Nanobody variants against a bacterial UPF0033 domain-containing protein

The target, a bacterial UPF0033 domain-containing protein: MAEIKPDVIRDCKGMSCPLPVLHTKKAIDKMEVGQILKMETLDPASWGDLQAWVQRTGNEMVDMKREEGGVHIYYIKKLR

The starting nanobody (VHH): QWQLVESGGGLVQAGGSLRLSCTASGFTSELDAMGWYRQTAGNEREWVAFIDSFGFSSYADSVKGRFTISRDNAKNTVYLQMNSLKPEDTAVYYCAAYLFASSESDEVNVYWGQGTPVTVSS

The predicted pose of the binder on its target:
């Protein structure tokens, strides 16, 4: 079973809308094409917002998870 | 020296519409995003909508389908078109601006307008 190995990690669990989207964009803008960002959130809006952002920007949501304690985890691959 | 100037608030009957605007000036760099919050007496400010510098926008569930945020980059102005207004939308609406402290920092500064009151009568 292959594990997703992130190149960049951002912890946004202490942030509310719209801050996780802003931090995702800033992180992706600094990354090279093909690298994977791991993003962590607690806010309820990010589950939908990060999917929409990834789709709009032409990047890839490789995986999304809901974990214990209400933590949401996203693996985003930079394509553009 | 920076300013966020809101306008467009007022009294409207339920089912009606209002358009809020917010013009930013005096910031030292291009804003990363702008948005709207609202606040009722005795409660914390509630996020409503935001739009980033590339036009990506998002909305609180309570306003989806009724409110639309847009931006005029030439005027450094953001708008909130509020349709199908309900008495529950009654609040003071605050413009917000977001700016990362630097290109190398993850710190985001949030700047607030003075607020524009909106009253929706039943």
């Amino acid at each position: 079973m292959a594990e997703i190995k992130p190149d960049v990690i951002r912890d946004c669990k202490g942030m509310s809308c719209p801050l996780p989207v802003l931090h995702t964009k800033k992180a992706i803008d600094k990354m090279e094409v093909g690298q994977i960002l791991k993003m962590e959130t607690l806010d309820p809006a990010s589950w939908g917002d990060l999917q929409a952002w990834v789709q709009r920007t032409g990047n890839e949501m490789v995986d999304m998870k809901r974990e214990e304690g209400g933590v949401h985890i996203y693996y985003i691959k930079k394509l553009r | 020296q920076w300013q966020l100037v809101e306008s467009g608030g007022g009294l409207v009957q339920a089912g009606g519409s209002l358009r809020l605007s917010c013009t930013a000036s005096g910031f030292t760099s291009e804003l990363d995003a702008m948005g709207w919050y609202r606040q009722t007496a005795g409660n914390e400010r509630e996020w409503v909508a935001f739009i980033d510098s590339f036009g990506f926008s998002s909305y609180a569930d309570s306003v989806k389908g009724r409110f639309t945020i847009s931006r005029d980059n030439a005027k450094n102005t953001v708008y909130l078109q509020m349709n199908s207004l309900k008495p529950e939308d009654t609040a003071v609406y605050y413009c917000a601006a977001y700016l990362f402290a630097s290109s190398e920092s993850d710190e985001v500064n949030v700047y607030w307008g003075q607020g524009t009151p909106v009253t929706v009568s039943s």

The site was largely helical, with a hydrophobic patch (Cys17, Pro18, Leu19, Val21, Leu22) accompanied by charged target residues including Arg10, Lys25, Lys26, Lys30, Asp49 and Arg56. Both chains are numbered sequentially. All structures and binding effects were computed by a predictive model, and none was measured. Each round mutated the best design so far, the incumbent, and was compared with it; mutations were carried forward only where stated.

Round 1, F54Q/F56Q, gave a predicted loss. In CDR2, Phe56 had rested against target Val21, Ala52, Trp53 and Arg56, whereas glutamine only grazed the last two. Gln54 stayed against target Lys25 but lacked the backbone hydrogen bond to Arg56. Reduced hydrophobic burial was a plausible cause.

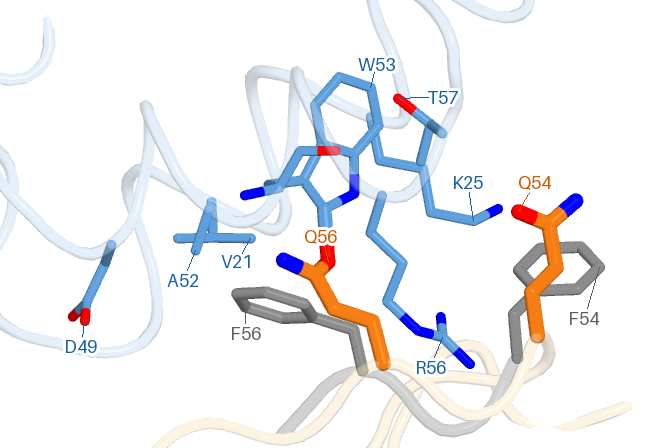
F54Q/F56Q near target Val21, Lys25, Trp53 and Arg56, with old side chains gray, new ones orange and target residues blue. Dashes in these pictures mark polar contacts in a single prediction; the discussion ignores those that don't recur across predictions.

In round 2, S58N was predicted to diminish binding. Serine and asparagine at this CDR2 position both hydrogen-bonded to target Asp49, so the contacts did not explain the difference.

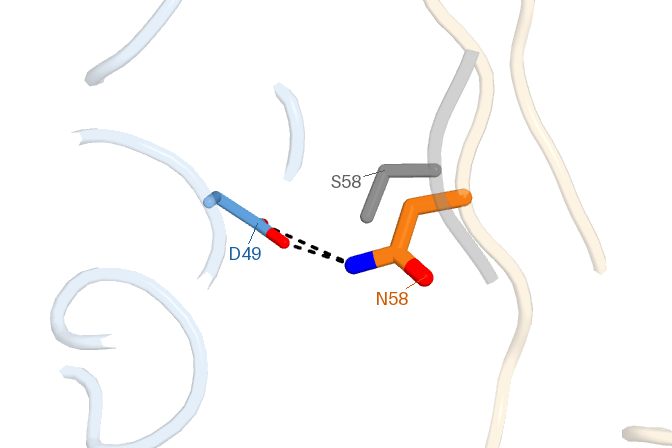
S58N beside target Asp49.

Y98H/F100W, in round 3, left predicted binding about unchanged. In CDR3, Trp100 covered target Leu22, His23 and Lys26 as phenylalanine had, while His98 kept Pro18 and Leu22 but lost Leu19. The binder's Asp106 also lost its salt bridge to target Arg10, and its Val108 left His23, suggesting that these contacts were dispensable.

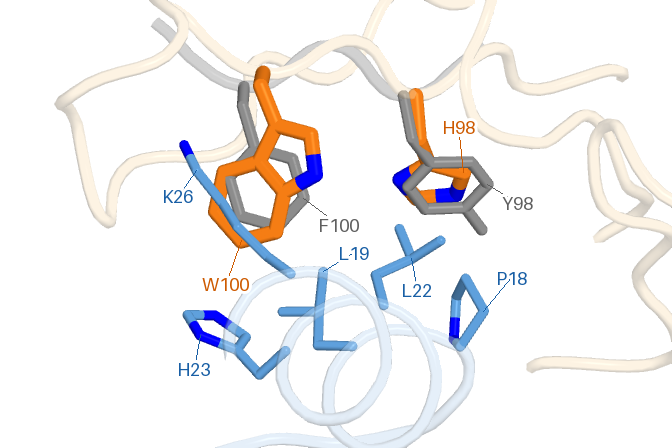
Y98H/F100W with target Pro18, Leu19, Leu22, His23 and Lys26.

Round 4 tested F54Y/Y98P and returned a predicted loss. Tyr54 added target Thr57 to the existing contacts, and binder Asp32 formed a salt bridge with target Lys25. Pro98, however, gave up target Pro18 and Leu19, keeping only Leu22. The missing aromatic ring or proline's backbone constraint may have outweighed the additions.

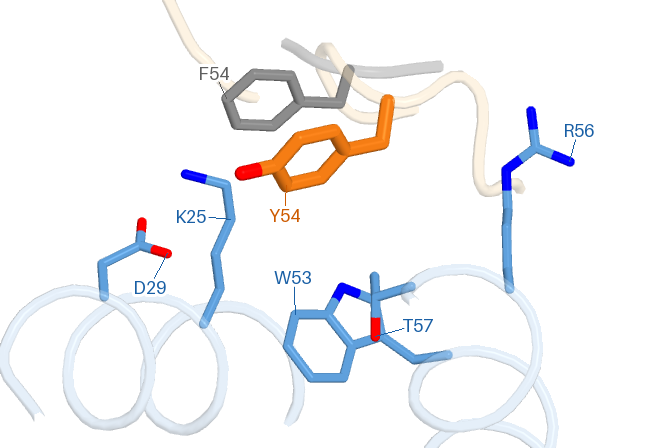
F54Y with target Lys25, Arg56 and Thr57.

Round 5, Y98F/V110I, made little predicted difference. Phe98 met target Pro18, Leu19 and Leu22 just as tyrosine had, implying that the hydroxyl added little. Binder position 110 had no lasting target contact with either side chain.

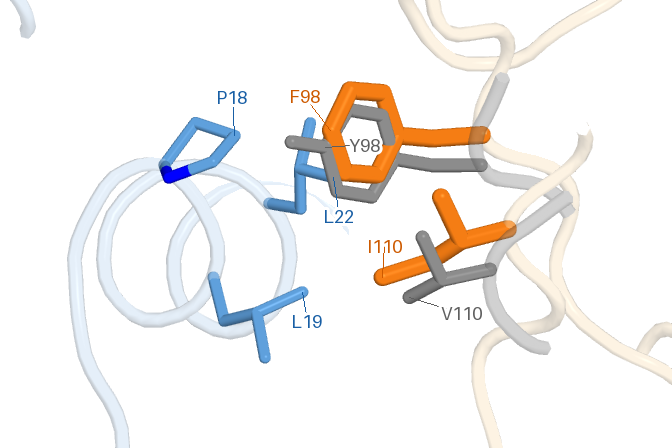
Y98F/V110I, shown with target Pro18, Leu19 and Leu22.

The prediction for Y98F/E104D in round 6 was also neutral. Phe98 again preserved the packing, and either acid at CDR3 position 104 merely skimmed target Lys26 and Lys30. Binder Phe50 picked up target Cys17 without evident benefit.

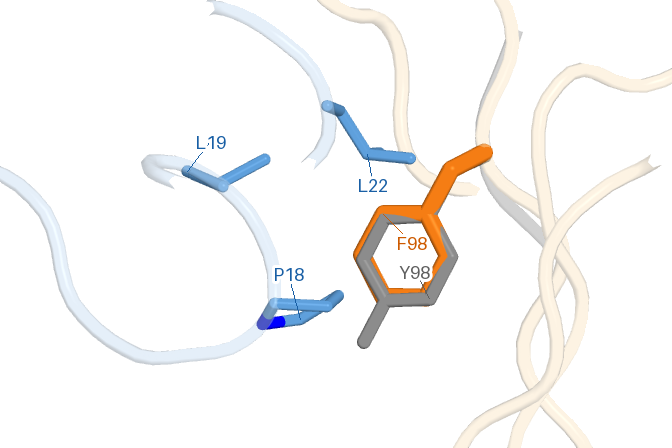
Y98F beside target Pro18, Leu19 and Leu22.

In round 7, F100I/S103N was predicted to diminish binding. Ile100 retained target Lys26 but not Leu22 or His23, probably because it could not span the surface that the ring had covered. Asn103 lacked serine's backbone hydrogen bond to target Lys30, although binder Asp106 gained one to His23.

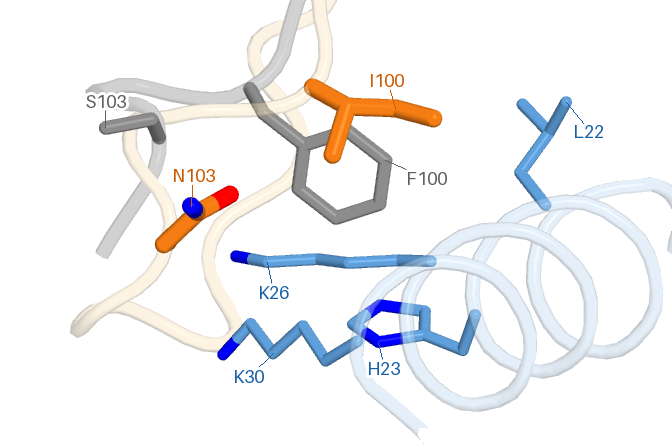
F100I/S103N with target Leu22, His23, Lys26 and Lys30.

F56I/Y98L produced a predicted loss in round 8. Ile56 no longer reached target Val21 or Ala52, Leu98 missed Leu19, and binder Asp106 and Val108 shed the same contacts as in round 3. That round had tolerated all but the changes at position 56, making the removal of Phe56 the likelier cause.

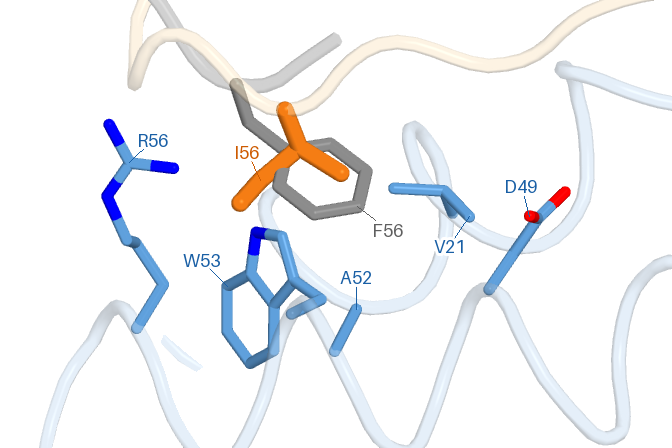
F56I among target Val21, Ala52, Trp53 and Arg56.

Round 9 introduced F54R/F56M, with a predicted loss. Arg54 put a positive charge beside target Lys25, where phenylalanine had packed, and Met56 lost target Val21 and Ala52. Repulsion and poorer packing could both have contributed.

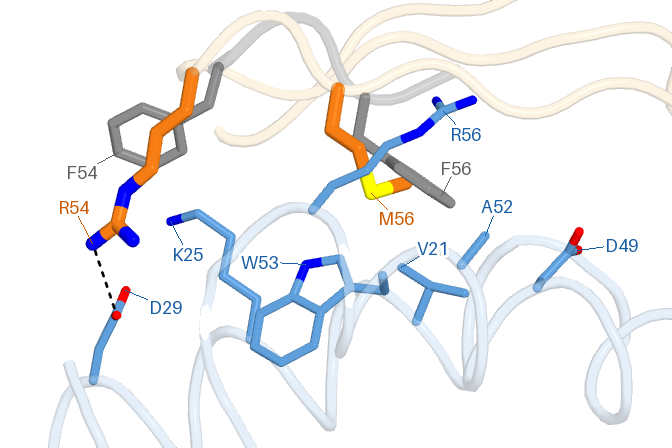
F54R/F56M near target Val21, Lys25, Ala52, Trp53 and Arg56.

In round 10, D106S/V108F was predicted to diminish binding. Ser106 exchanged the salt bridge with target Arg10 for a backbone hydrogen bond to His23, while Phe108 kept target His23 and traded Leu19 for Leu22. Binder Ser105 lost its backbone bond to target Lys26, perhaps reflecting a less favorable fit of CDR3.

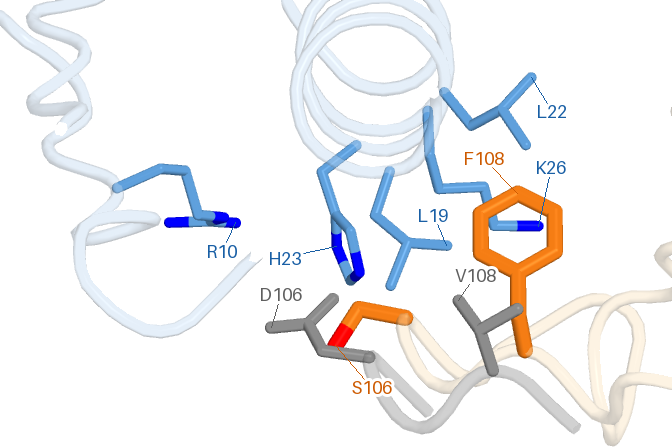
D106S/V108F with target Arg10, Leu19, Leu22 and His23.

Round 11, F54D, gave a predicted gain and became the incumbent. Aspartate replaced packing against target Lys25 with a salt bridge and kept the backbone hydrogen bond to Arg56. The binder's Asp52 and Ser53 engaged the same lysine, by a salt bridge and a hydrogen bond respectively. This acidic, polar cluster apparently suited the lysine better than a ring did.

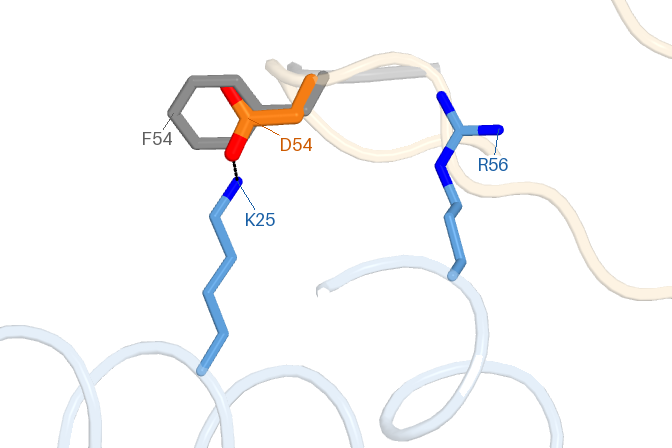
F54D beside target Lys25 and Arg56.

F50Y/F100I brought a large predicted loss in round 12. In CDR2, Tyr50 kept target Pro18 but exchanged Val21 for Cys17, and Ile100 lost target His23. Binder Asp52 and Phe56 also parted from target Lys25 and Trp53, respectively. A hydroxyl at the hydrophobic patch may have compounded the removal of the ring at position 100.

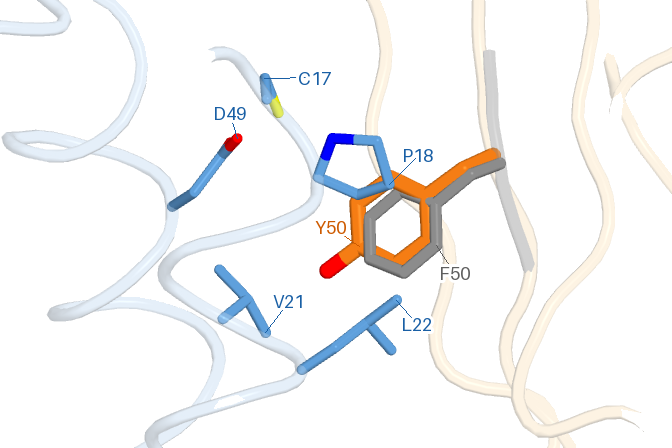
F50Y with target Cys17, Pro18, Val21 and Leu22.

With S53I/Y98F in round 13, predicted binding stayed about level. Phe98 packed as tyrosine had, while target Lys25 lost its bonds to binder positions 53 and 52. Those bonds therefore seemed secondary to the Asp54 salt bridge, which remained.

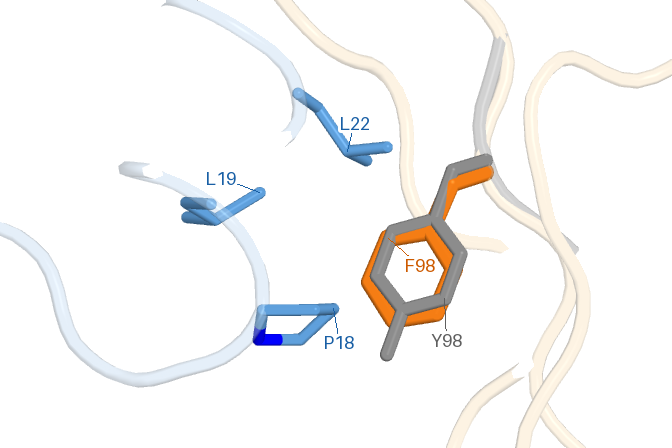
Y98F with target Pro18, Leu19 and Leu22.

In round 14, D106Y/V108S was predicted to boost binding, and both mutations joined F54D in the incumbent. In place of a salt bridge to target Arg10, Tyr106 lay against Arg10, Lys26, Ala27 and Lys30. Ser108 gave up target Leu19 and only brushed His23. Aromatic rings pack well on long arginine and lysine side chains, so tyrosine plausibly helped, although it was not tested alone.

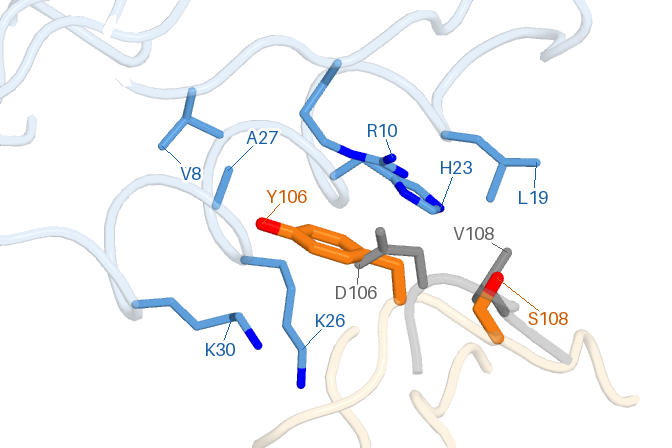
D106Y/V108S with target Arg10, Leu19, His23, Lys26, Ala27 and Lys30.

Round 15, F100N/S102A, resulted in a predicted loss. Asn100 held none of phenylalanine's contacts with target Leu22, His23 and Lys26. That lysine also lost its backbone hydrogen bonds from binder positions 102, 103 and 105 and its packing with Tyr106, suggesting a wider loosening of CDR3.

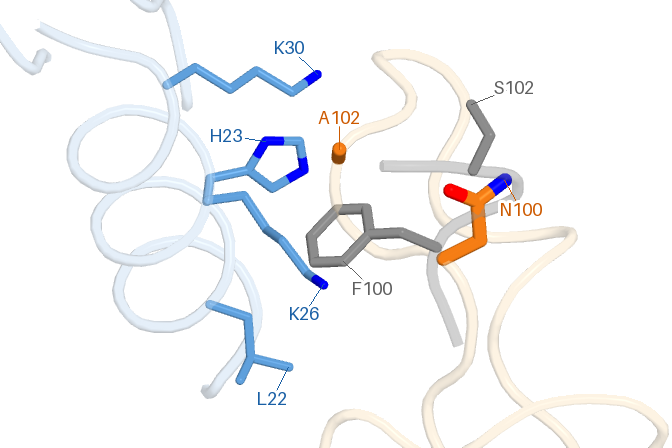
F100N/S102A near target Leu22, His23, Lys26 and Lys30.

For round 16, F50Y/S58K was predicted to diminish binding sharply. Lys58 turned the hydrogen bond with target Asp49 into a salt bridge, but the nanobody shifted, and neither its Tyr50 nor its Phe56 held target Val21. Binder Asp52 and Asp54 lost their respective bonds to target Lys25 and Arg56. As in round 12, Tyr50 was a suspect, though never isolated.

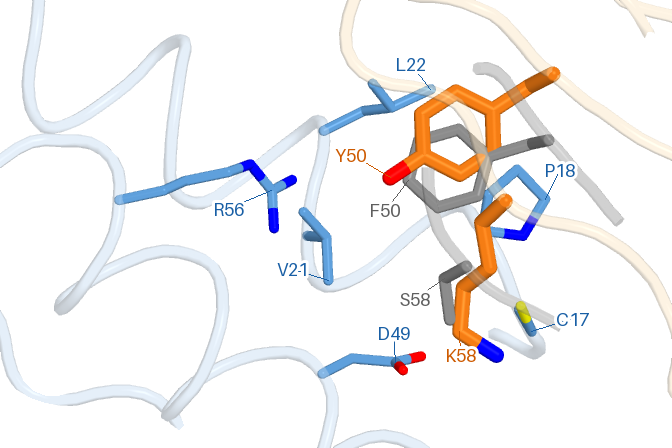
F50Y/S58K with target Pro18, Val21, Leu22 and Asp49.

Round 17 tested A33R/S105M, and the predicted loss was large. The nanobody adopted a different pose, with Arg33 in CDR1 salt-bridged to target Asp49, whereas alanine had sat against Leu22. Met105 lacked the backbone bond to target Lys26 and only grazed Leu19. Arginine was probably too bulky and polar for alanine's place.

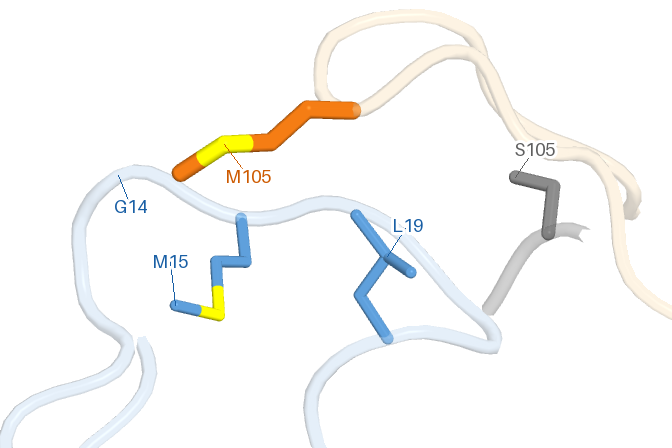
S105M near target Gly14, Met15 and Leu19, with the old binder superimposed on the new pose.

S58R/S108L yielded a predicted gain in round 18 and was retained. Where serine had offered a hydrogen bond, Arg58 formed a salt bridge with target Asp49 and packed against both Asp49 and Ala52. Leu108 replaced a marginal contact with packing on target Leu22 and His23. Either or both may have outweighed the lost backbone bond between binder Ser105 and target Lys26.

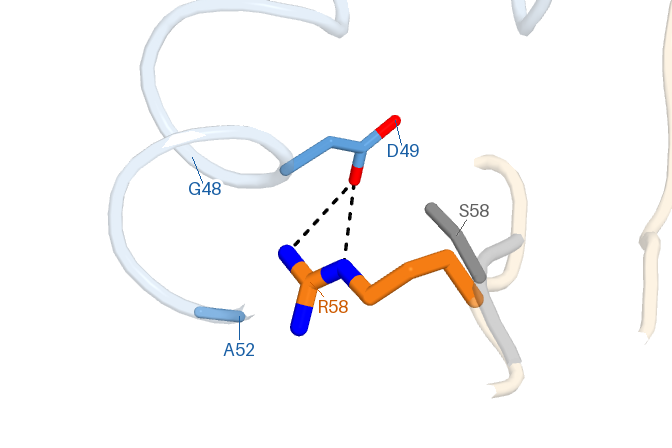
S58R beside target Gly48, Asp49 and Ala52.

The best design carried F54D/S58R/D106Y/V108L relative to the start, with a large predicted gain and a confidently modelled interface.

Its sequence: QWQLVESGGGLVQAGGSLRLSCTASGFTSELDAMGWYRQTAGNEREWVAFIDSDGFSRYADSVKGRFTISRDNAKNTVYLQMNSLKPEDTAVYYCAAYLFASSESYELNVYWGQGTPVTVSS

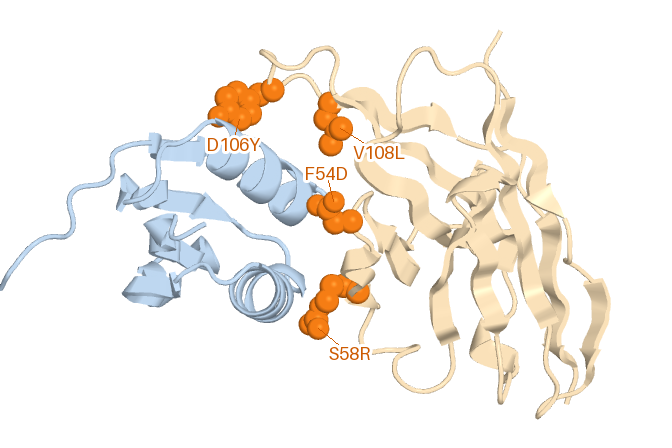
The final complex, with the target pale blue, the binder pale orange and side chains differing from the start as orange spheres.

Overall, the predictions favored a binder with an aromatic core: Phe50 on target Pro18, Val21 and Leu22; Phe56 on Val21, Ala52, Trp53 and Arg56; and rings at positions 98 and 100 on the stretch from Pro18 to Lys26, where ring identity was more flexible. The binder's framework Tyr37 and Trp47 met target Cys17, and its small Ala33 fitted against Leu22. Around this core, the preferred binder had an acid at 54 facing target Lys25, arginine at 58 facing Asp49, tyrosine at 106 along Arg10, Lys26 and Lys30, and leucine at 108 on Leu22 and His23, with CDR3 backbone bonds to Lys26 and Lys30. Of these four mutations, only F54D was tested alone.

The predictions argued against asparagine at binder position 58 and, on the evidence of paired mutations, against non-aromatic residues at 56, 98 or 100, tyrosine at 50, a positive charge at 54 and a bulky charged residue at 33.